Researcher: How does a small helical binder grip a surface where greasy leucines and aromatic rings lie among charged side chains and exposed backbone? Covering the first kind sheds water favorably, but burying the second can be costly without a partner. The target is an HTH merR-type domain-containing protein from Lactobacillaceae.

Its sequence is: MSTIETFQIPTTQTSFATKEVTAITGMTKDALRYYERLGLLGAVPRDRNHYRQYSPQNLERLQFVQIFKRLGLDLNLLAGTDLNVTPARKAQDLRQYQQTVRQEMAHLTEIDAFLQRKIDYFDELTPKA

The starting 90-residue minibinder is: SSEEDERAFRLIRRHLKRAIREAKRLIRELNGVDDEDNDAAASAELAAAFDAVDAGEDGVDESSPTGRRLKRTVLRIIKLILMLYALIFP

Modeller: All the structures and binding changes here come from computational predictions, and none is measured. Binder helix 1 runs past the target's N-terminus, L71 and L73, helix 2 meets target L77 through D82, and helix 3 covers target F64 and Y97. Each step mutates the baseline, meaning the best design so far.

Researcher: Does R13→T in the binder leave binding intact?

Modeller: Yes, and predicted binding improves greatly. Both side chains rest against target L71 from helix 1, while binder E6 gains contact with target T3, and binder K17 with target L71. A short, uncharged threonine may suit this leucine better and let its neighbors settle. T13 joins the baseline.

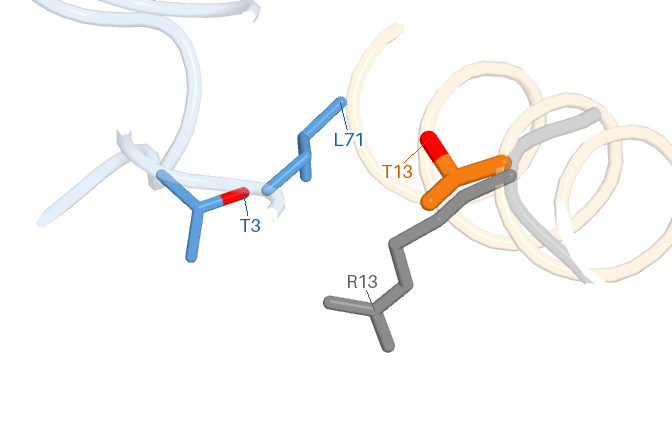
R13→T beside target T3 and L71, with the old side chain gray, the new one orange and target residues blue. In every panel, a dashed line is a polar contact in that particular model; the text counts only contacts that most of the models share.

Researcher: Take the variant with E6→L and K17→S. Does binding drop?

Modeller: Yes, sharply, in the prediction. In the baseline, E6 hydrogen-bonds to target S2 and T3, and K17 bonds to the backbone of target L71. Leucine cannot make those side-chain bonds, and serine is probably too short. The variant has no reliable placement, so that explanation is an inference, and the blame cannot be divided.

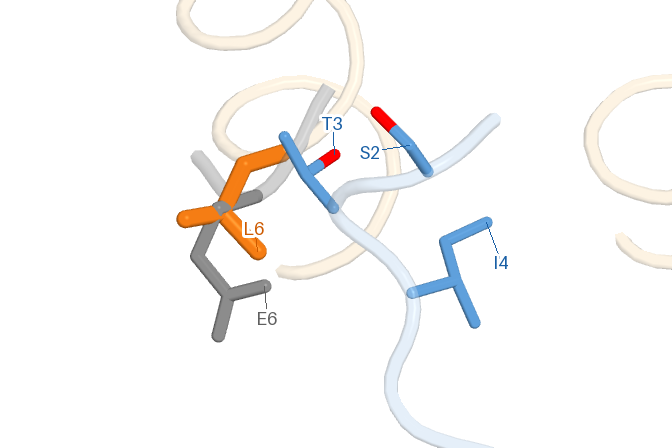
E6→L with target S2, T3 and I4.

Researcher: Which way does affinity move with F89→R?

Modeller: Predicted affinity moves steeply downward. F89, in the loop after helix 3, lies against target E60, Q63 and F64. Arginine might look like a partner for that glutamate, but no dependable bound arrangement emerges. The ring's flat, nonpolar face probably matters here.

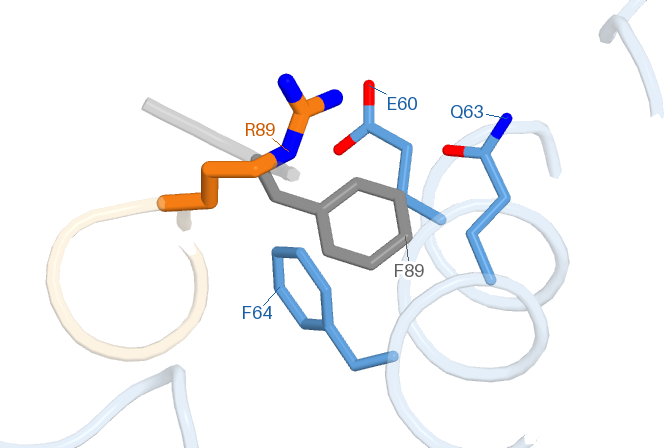
F89→R with target E60, Q63 and F64.

Researcher: Does binding survive Y85→G with A86→S?

Modeller: No, modelled binding is severely impaired, and the binder's placement becomes uncertain. Y85 in helix 3 covers target F64 and L83, whereas A86 only grazes target K90. Glycine removes the ring and tends to loosen helices, making it the likelier cause, though this step does not separate the two.

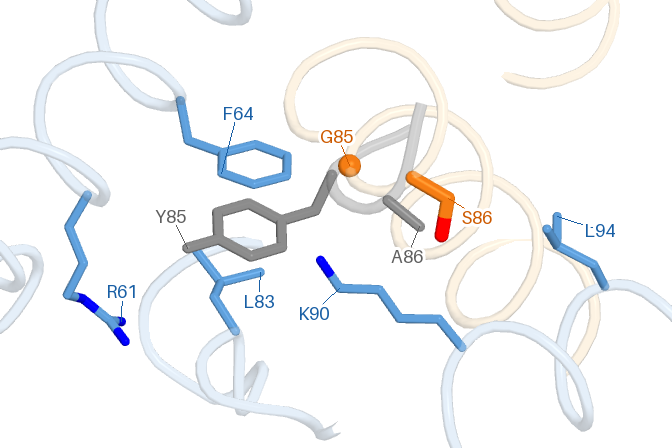
Y85→G and A86→S among target R61, F64, L83, K90 and L94.

Researcher: Consider L16→F alone. Does binding fall?

Modeller: Yes, it is predicted to fall a long way. L16 in helix 1 touches target L73, and with phenylalanine the complex cannot be placed with confidence. Both residues are hydrophobic, so the trouble is plausibly a rigid ring too bulky for the space.

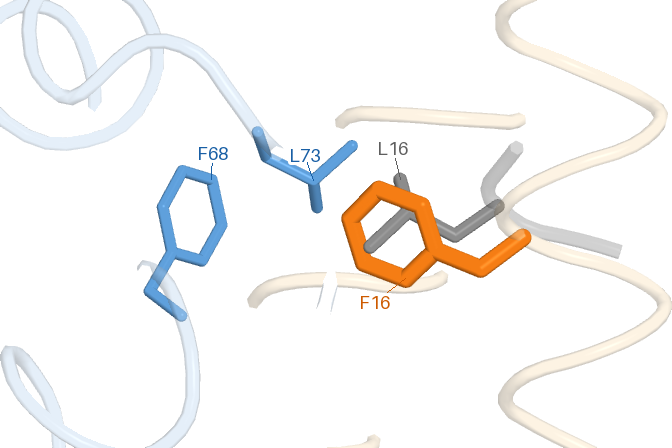
L16→F near target F68 and L73.

Researcher: Where does affinity go with E6→K and L80→I?

Modeller: Downward, by the computation. Binder position 80 contacts target Y97 with either side chain. At position 6, the hydrogen bonds to target S2 and T3 give way to a faint touch on S2. That loss is the more visible explanation, since lysine cannot accept hydrogen bonds as glutamate does.

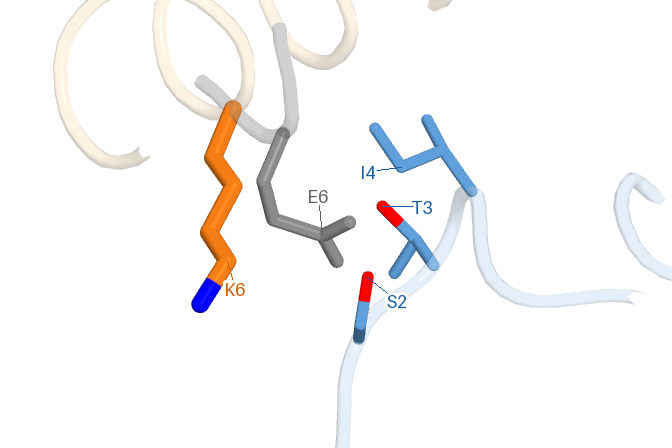
E6→K beside target S2, T3 and I4.

Researcher: Is binding preserved with D51→E?

Modeller: Yes, predicted binding is essentially untouched. D51 in helix 2 skims target N76 and G80, and glutamate skims only G80. Lengthening so peripheral an acid seems to matter little. The baseline still carries only R13→T.

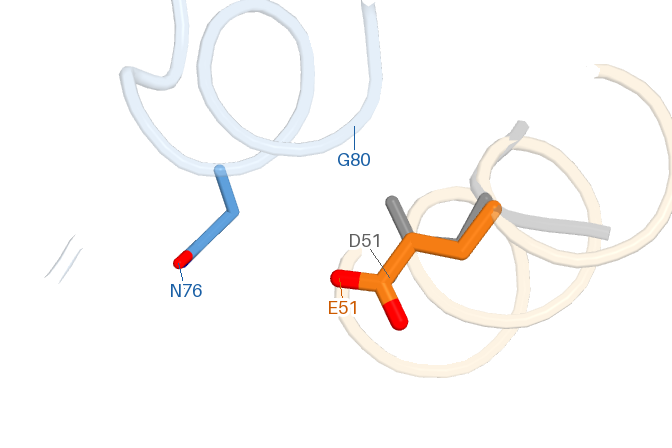
D51→E near target N76 and G80.

Researcher: Judge F9→I together with K17→I. Does binding weaken?

Modeller: Yes, it is expected to weaken. F9 spans target I4, I67 and L71, while isoleucine reaches only I4. At binder position 17, isoleucine loses the bond to the target L71 backbone and hardly meets L71 or L73. Either loss in helix 1 could contribute.

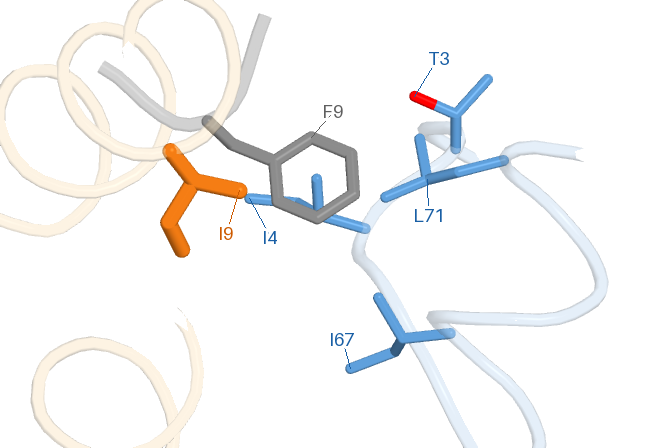
F9→I with target T3, I4, I67 and L71.

Researcher: In which direction do M83→V and L87→V take affinity?

Modeller: Upward, in the model. V83 keeps methionine's contacts with target L94 and Y97, and V87 brushes target L94 where leucine had no lasting contact. Binder Y85 gains a hydrogen bond to target E60 and contacts with target V85 and K90, although some hydrophobic contacts lapse elsewhere. Smaller side chains may let helix 3 seat differently. Both mutations enter the baseline.

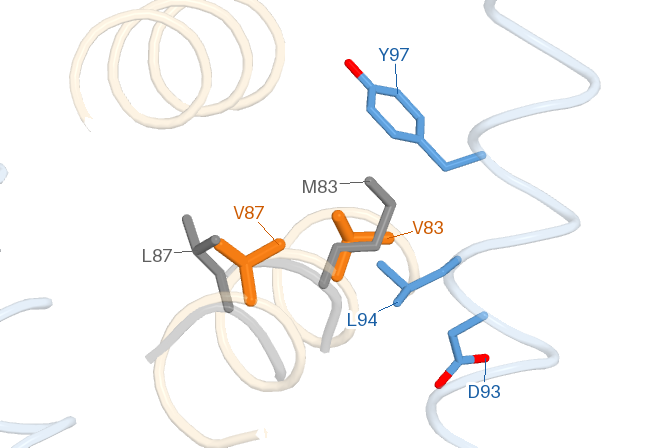
M83→V and L87→V facing target D93, L94 and Y97.

Researcher: Do K17→G and F50→G leave binding intact?

Modeller: No, they impair predicted binding. G17 gives up the bond to target L71 and the contact with target L73. G50 loses the ring's contact with target L77 and only just reaches target G80. Glycines may also destabilize both helices.

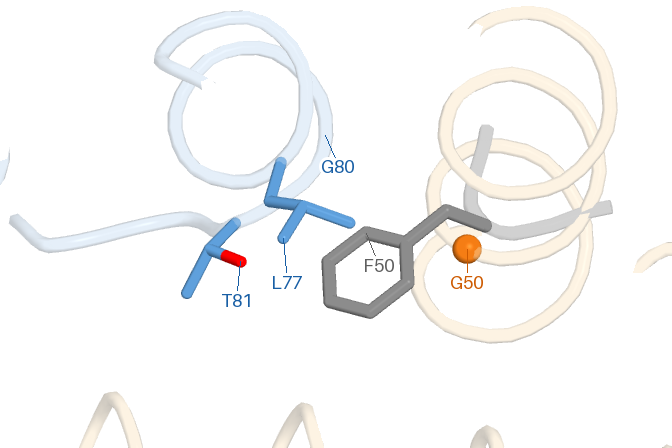
F50→G near target L77, G80 and T81.

Researcher: With D54→L and K79→S, does binding drop?

Modeller: No, computed binding holds steady. Either residue at binder position 54 sits against target G80. S79 loses lysine's hydrogen bond to target Q96, and binder E6 loses its bonds too, but binder R76 gains a salt bridge to target E104 and binder L84 regains target F64. These shifts may offset one another, and the baseline stays.

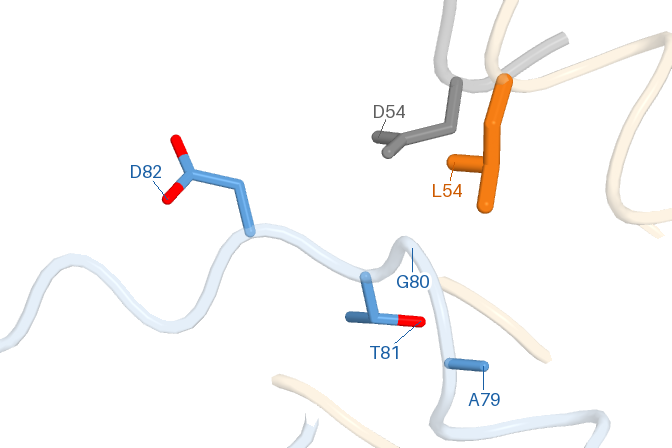
D54→L beside target A79, G80, T81 and D82.

Researcher: Which way does affinity move with E6→N and A47→L?

Modeller: The prediction is downward. L47 makes fuller contact with target N76 and L77 than alanine does, but N6 loses the hydrogen bonds to target S2 and T3. Losing the carboxylate may outweigh the added contact, though leucine could carry its own cost.

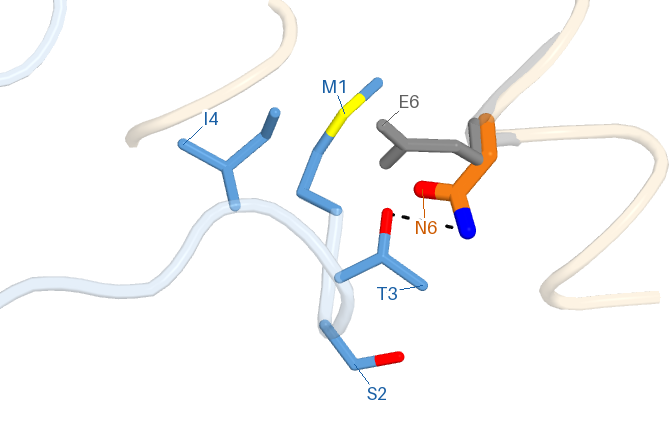
E6→N with target M1, S2, T3 and I4.

Researcher: Does binding withstand K17→A by itself?

Modeller: No, modelled binding suffers. Alanine reaches neither the backbone of target L71 nor target L73, and binder F9 also slips off L71. This step isolates position 17, suggesting that lysine's long carbon chain and hydrogen-bonding tip suit the site, and that its removal contributes to the earlier paired losses.

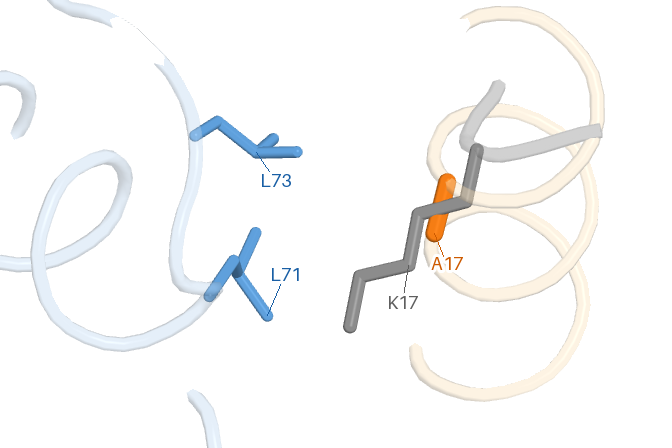
K17→A opposite target L71 and L73.

Researcher: Judge the F50→V and K79→L variant. Does binding decline?

Modeller: No, it is predicted to climb. L79 trades a hydrogen bond to target Q96 for packing against target D93, Q96 and Y97. An exposed hydrogen bond competes with water, so this may be a good exchange. V50 meets target G80 in place of L77, and binder A47 and D51 gain contacts along the same stretch. Neither mutation earns sole credit, and both join the baseline.

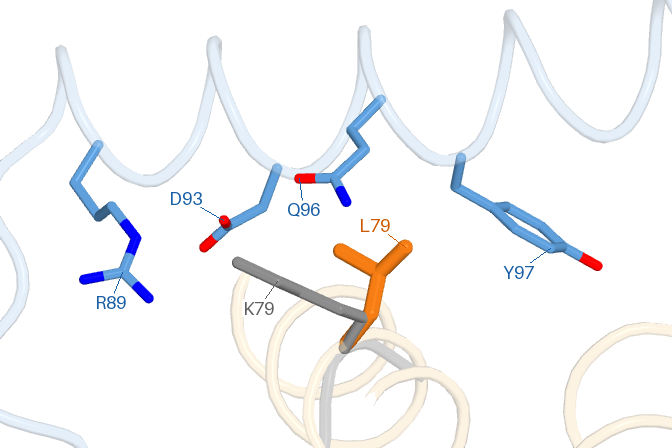
K79→L among target R89, D93, Q96 and Y97.

Researcher: Where do D51→H and L80→K send affinity?

Modeller: Nowhere; predicted affinity stays put. H51 still meets target G80, and K80 still lies against target Y97, perhaps using its carbon chain as leucine does. Binder H15 loses a hydrogen bond to that tyrosine, while binder L16 regains target L73. Neither mutation is kept.

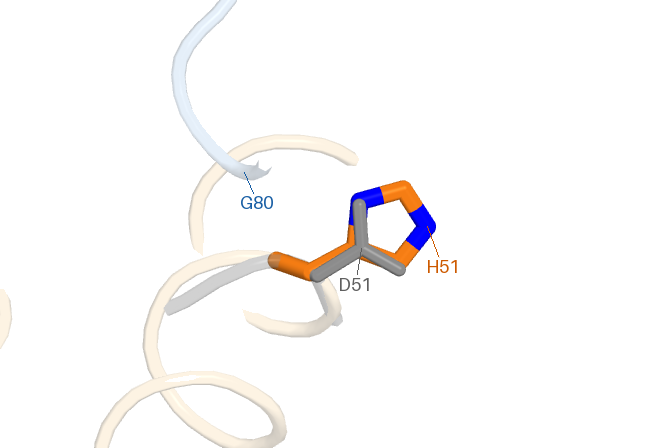
D51→H next to target G80.

Researcher: Is binding intact after R76→G and L82→F?

Modeller: Yes, it is about the same in the model. Neither residue at binder position 76 holds a steady contact. F82 retains leucine's contacts with target T81 and D93 and adds target D82, L83, V85 and R89. The contacts do not explain why that brings no gain, though a helical glycine might cancel one. The baseline is unchanged.

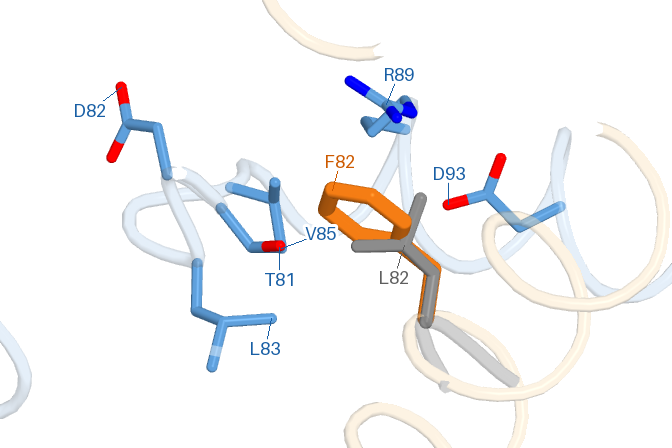
L82→F with target T81, D82, L83, V85, R89 and D93.

Researcher: D51→K reverses a charge. Does binding drop?

Modeller: No, it is expected to hold, with the same contact to target G80. Glutamate, histidine and lysine all appear tolerated here, so charge probably counts for little at this edge. The baseline keeps D51.

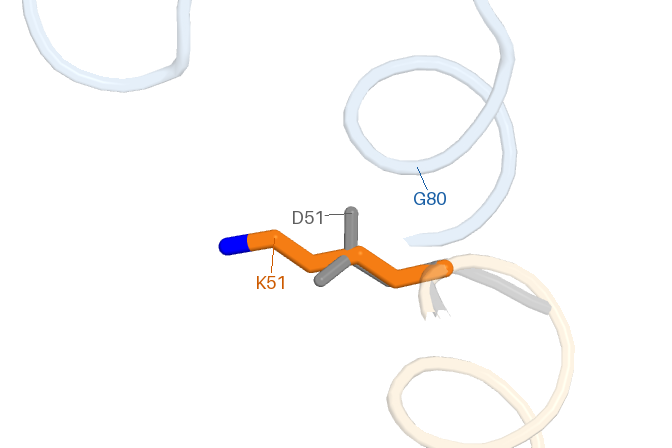
D51→K beside target G80.

Researcher: Which direction does affinity take with D5→I and F9→V?

Modeller: Computed affinity rises. I5 reaches target I4, where aspartate had no stable contact, and V9 keeps phenylalanine's contacts with target I4 and L71. Binder E6 adds hydrogen bonds to target T3 and the I4 backbone. Together the mutations may fit helix 1 more closely to the target's N-terminus, and both are carried forward.

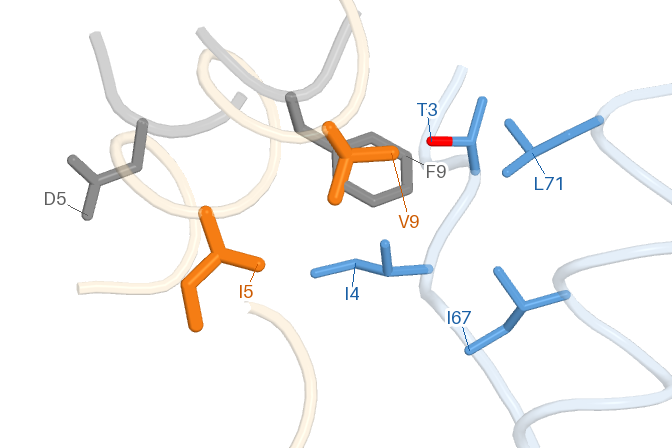
F9→V and D5→I with target T3, I4, I67 and L71.

Researcher: Do E6→D and L84→A leave binding intact?

Modeller: Yes, predicted binding hardly changes. D6 keeps hydrogen bonds to target S2 and T3 while losing I4, consistent with the carboxylate being the useful feature. A84 retains target F64 but loses F68, and new contacts elsewhere, including binder R10 with target T3, may compensate. The baseline stands.

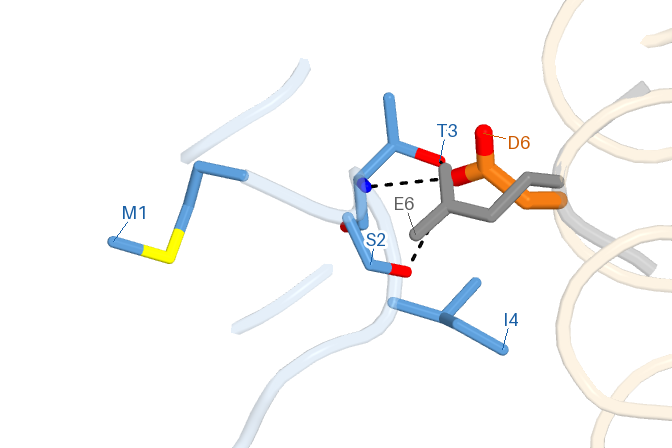
E6→D with target M1, S2, T3 and I4.

Researcher: Which design comes out best overall?

Modeller: The one carrying D5→I, F9→V, R13→T, F50→V, K79→L, M83→V and L87→V. It is predicted to bind far better than the start, and its interface is modelled with confidence.

Its sequence is: SSEEIERAVRLITRHLKRAIREAKRLIRELNGVDDEDNDAAASAELAAAVDAVDAGEDGVDESSPTGRRLKRTVLRIILLILVLYAVIFP

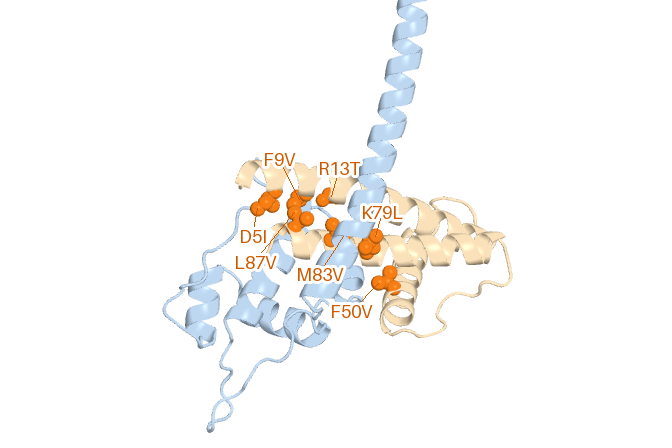
The whole final complex, with the target pale blue, the binder pale orange and side chains that differ from the start as orange spheres.

Researcher: So what does this target want from a binder?

Modeller: On binder helix 1, the predictions favor compact side chains along target I4, L71 and L73: threonine at 13, leucine at 16, and isoleucine at 5 paired with valine at 9. They also favor polar partners for exposed backbone, with lysine at 17 reaching target L71 and an acid at 6 meeting target S2 and T3. The case for that acid rests on paired mutations.

At the binder's other end, they favor aromatic Y85 and F89 around target F64, with modest aliphatic residues at 79, 83 and 87 facing the target helix that bears L94 and Y97. Those aliphatic choices, like valine at binder position 50, are supported only in pairs. Binder position 51 accepts either charge.

The changes to avoid, on these predictions, are a return to arginine at 13, a bulky ring at 16, removal of the lysine at 17 or the acid at 6, and loss of the rings at 85 and 89.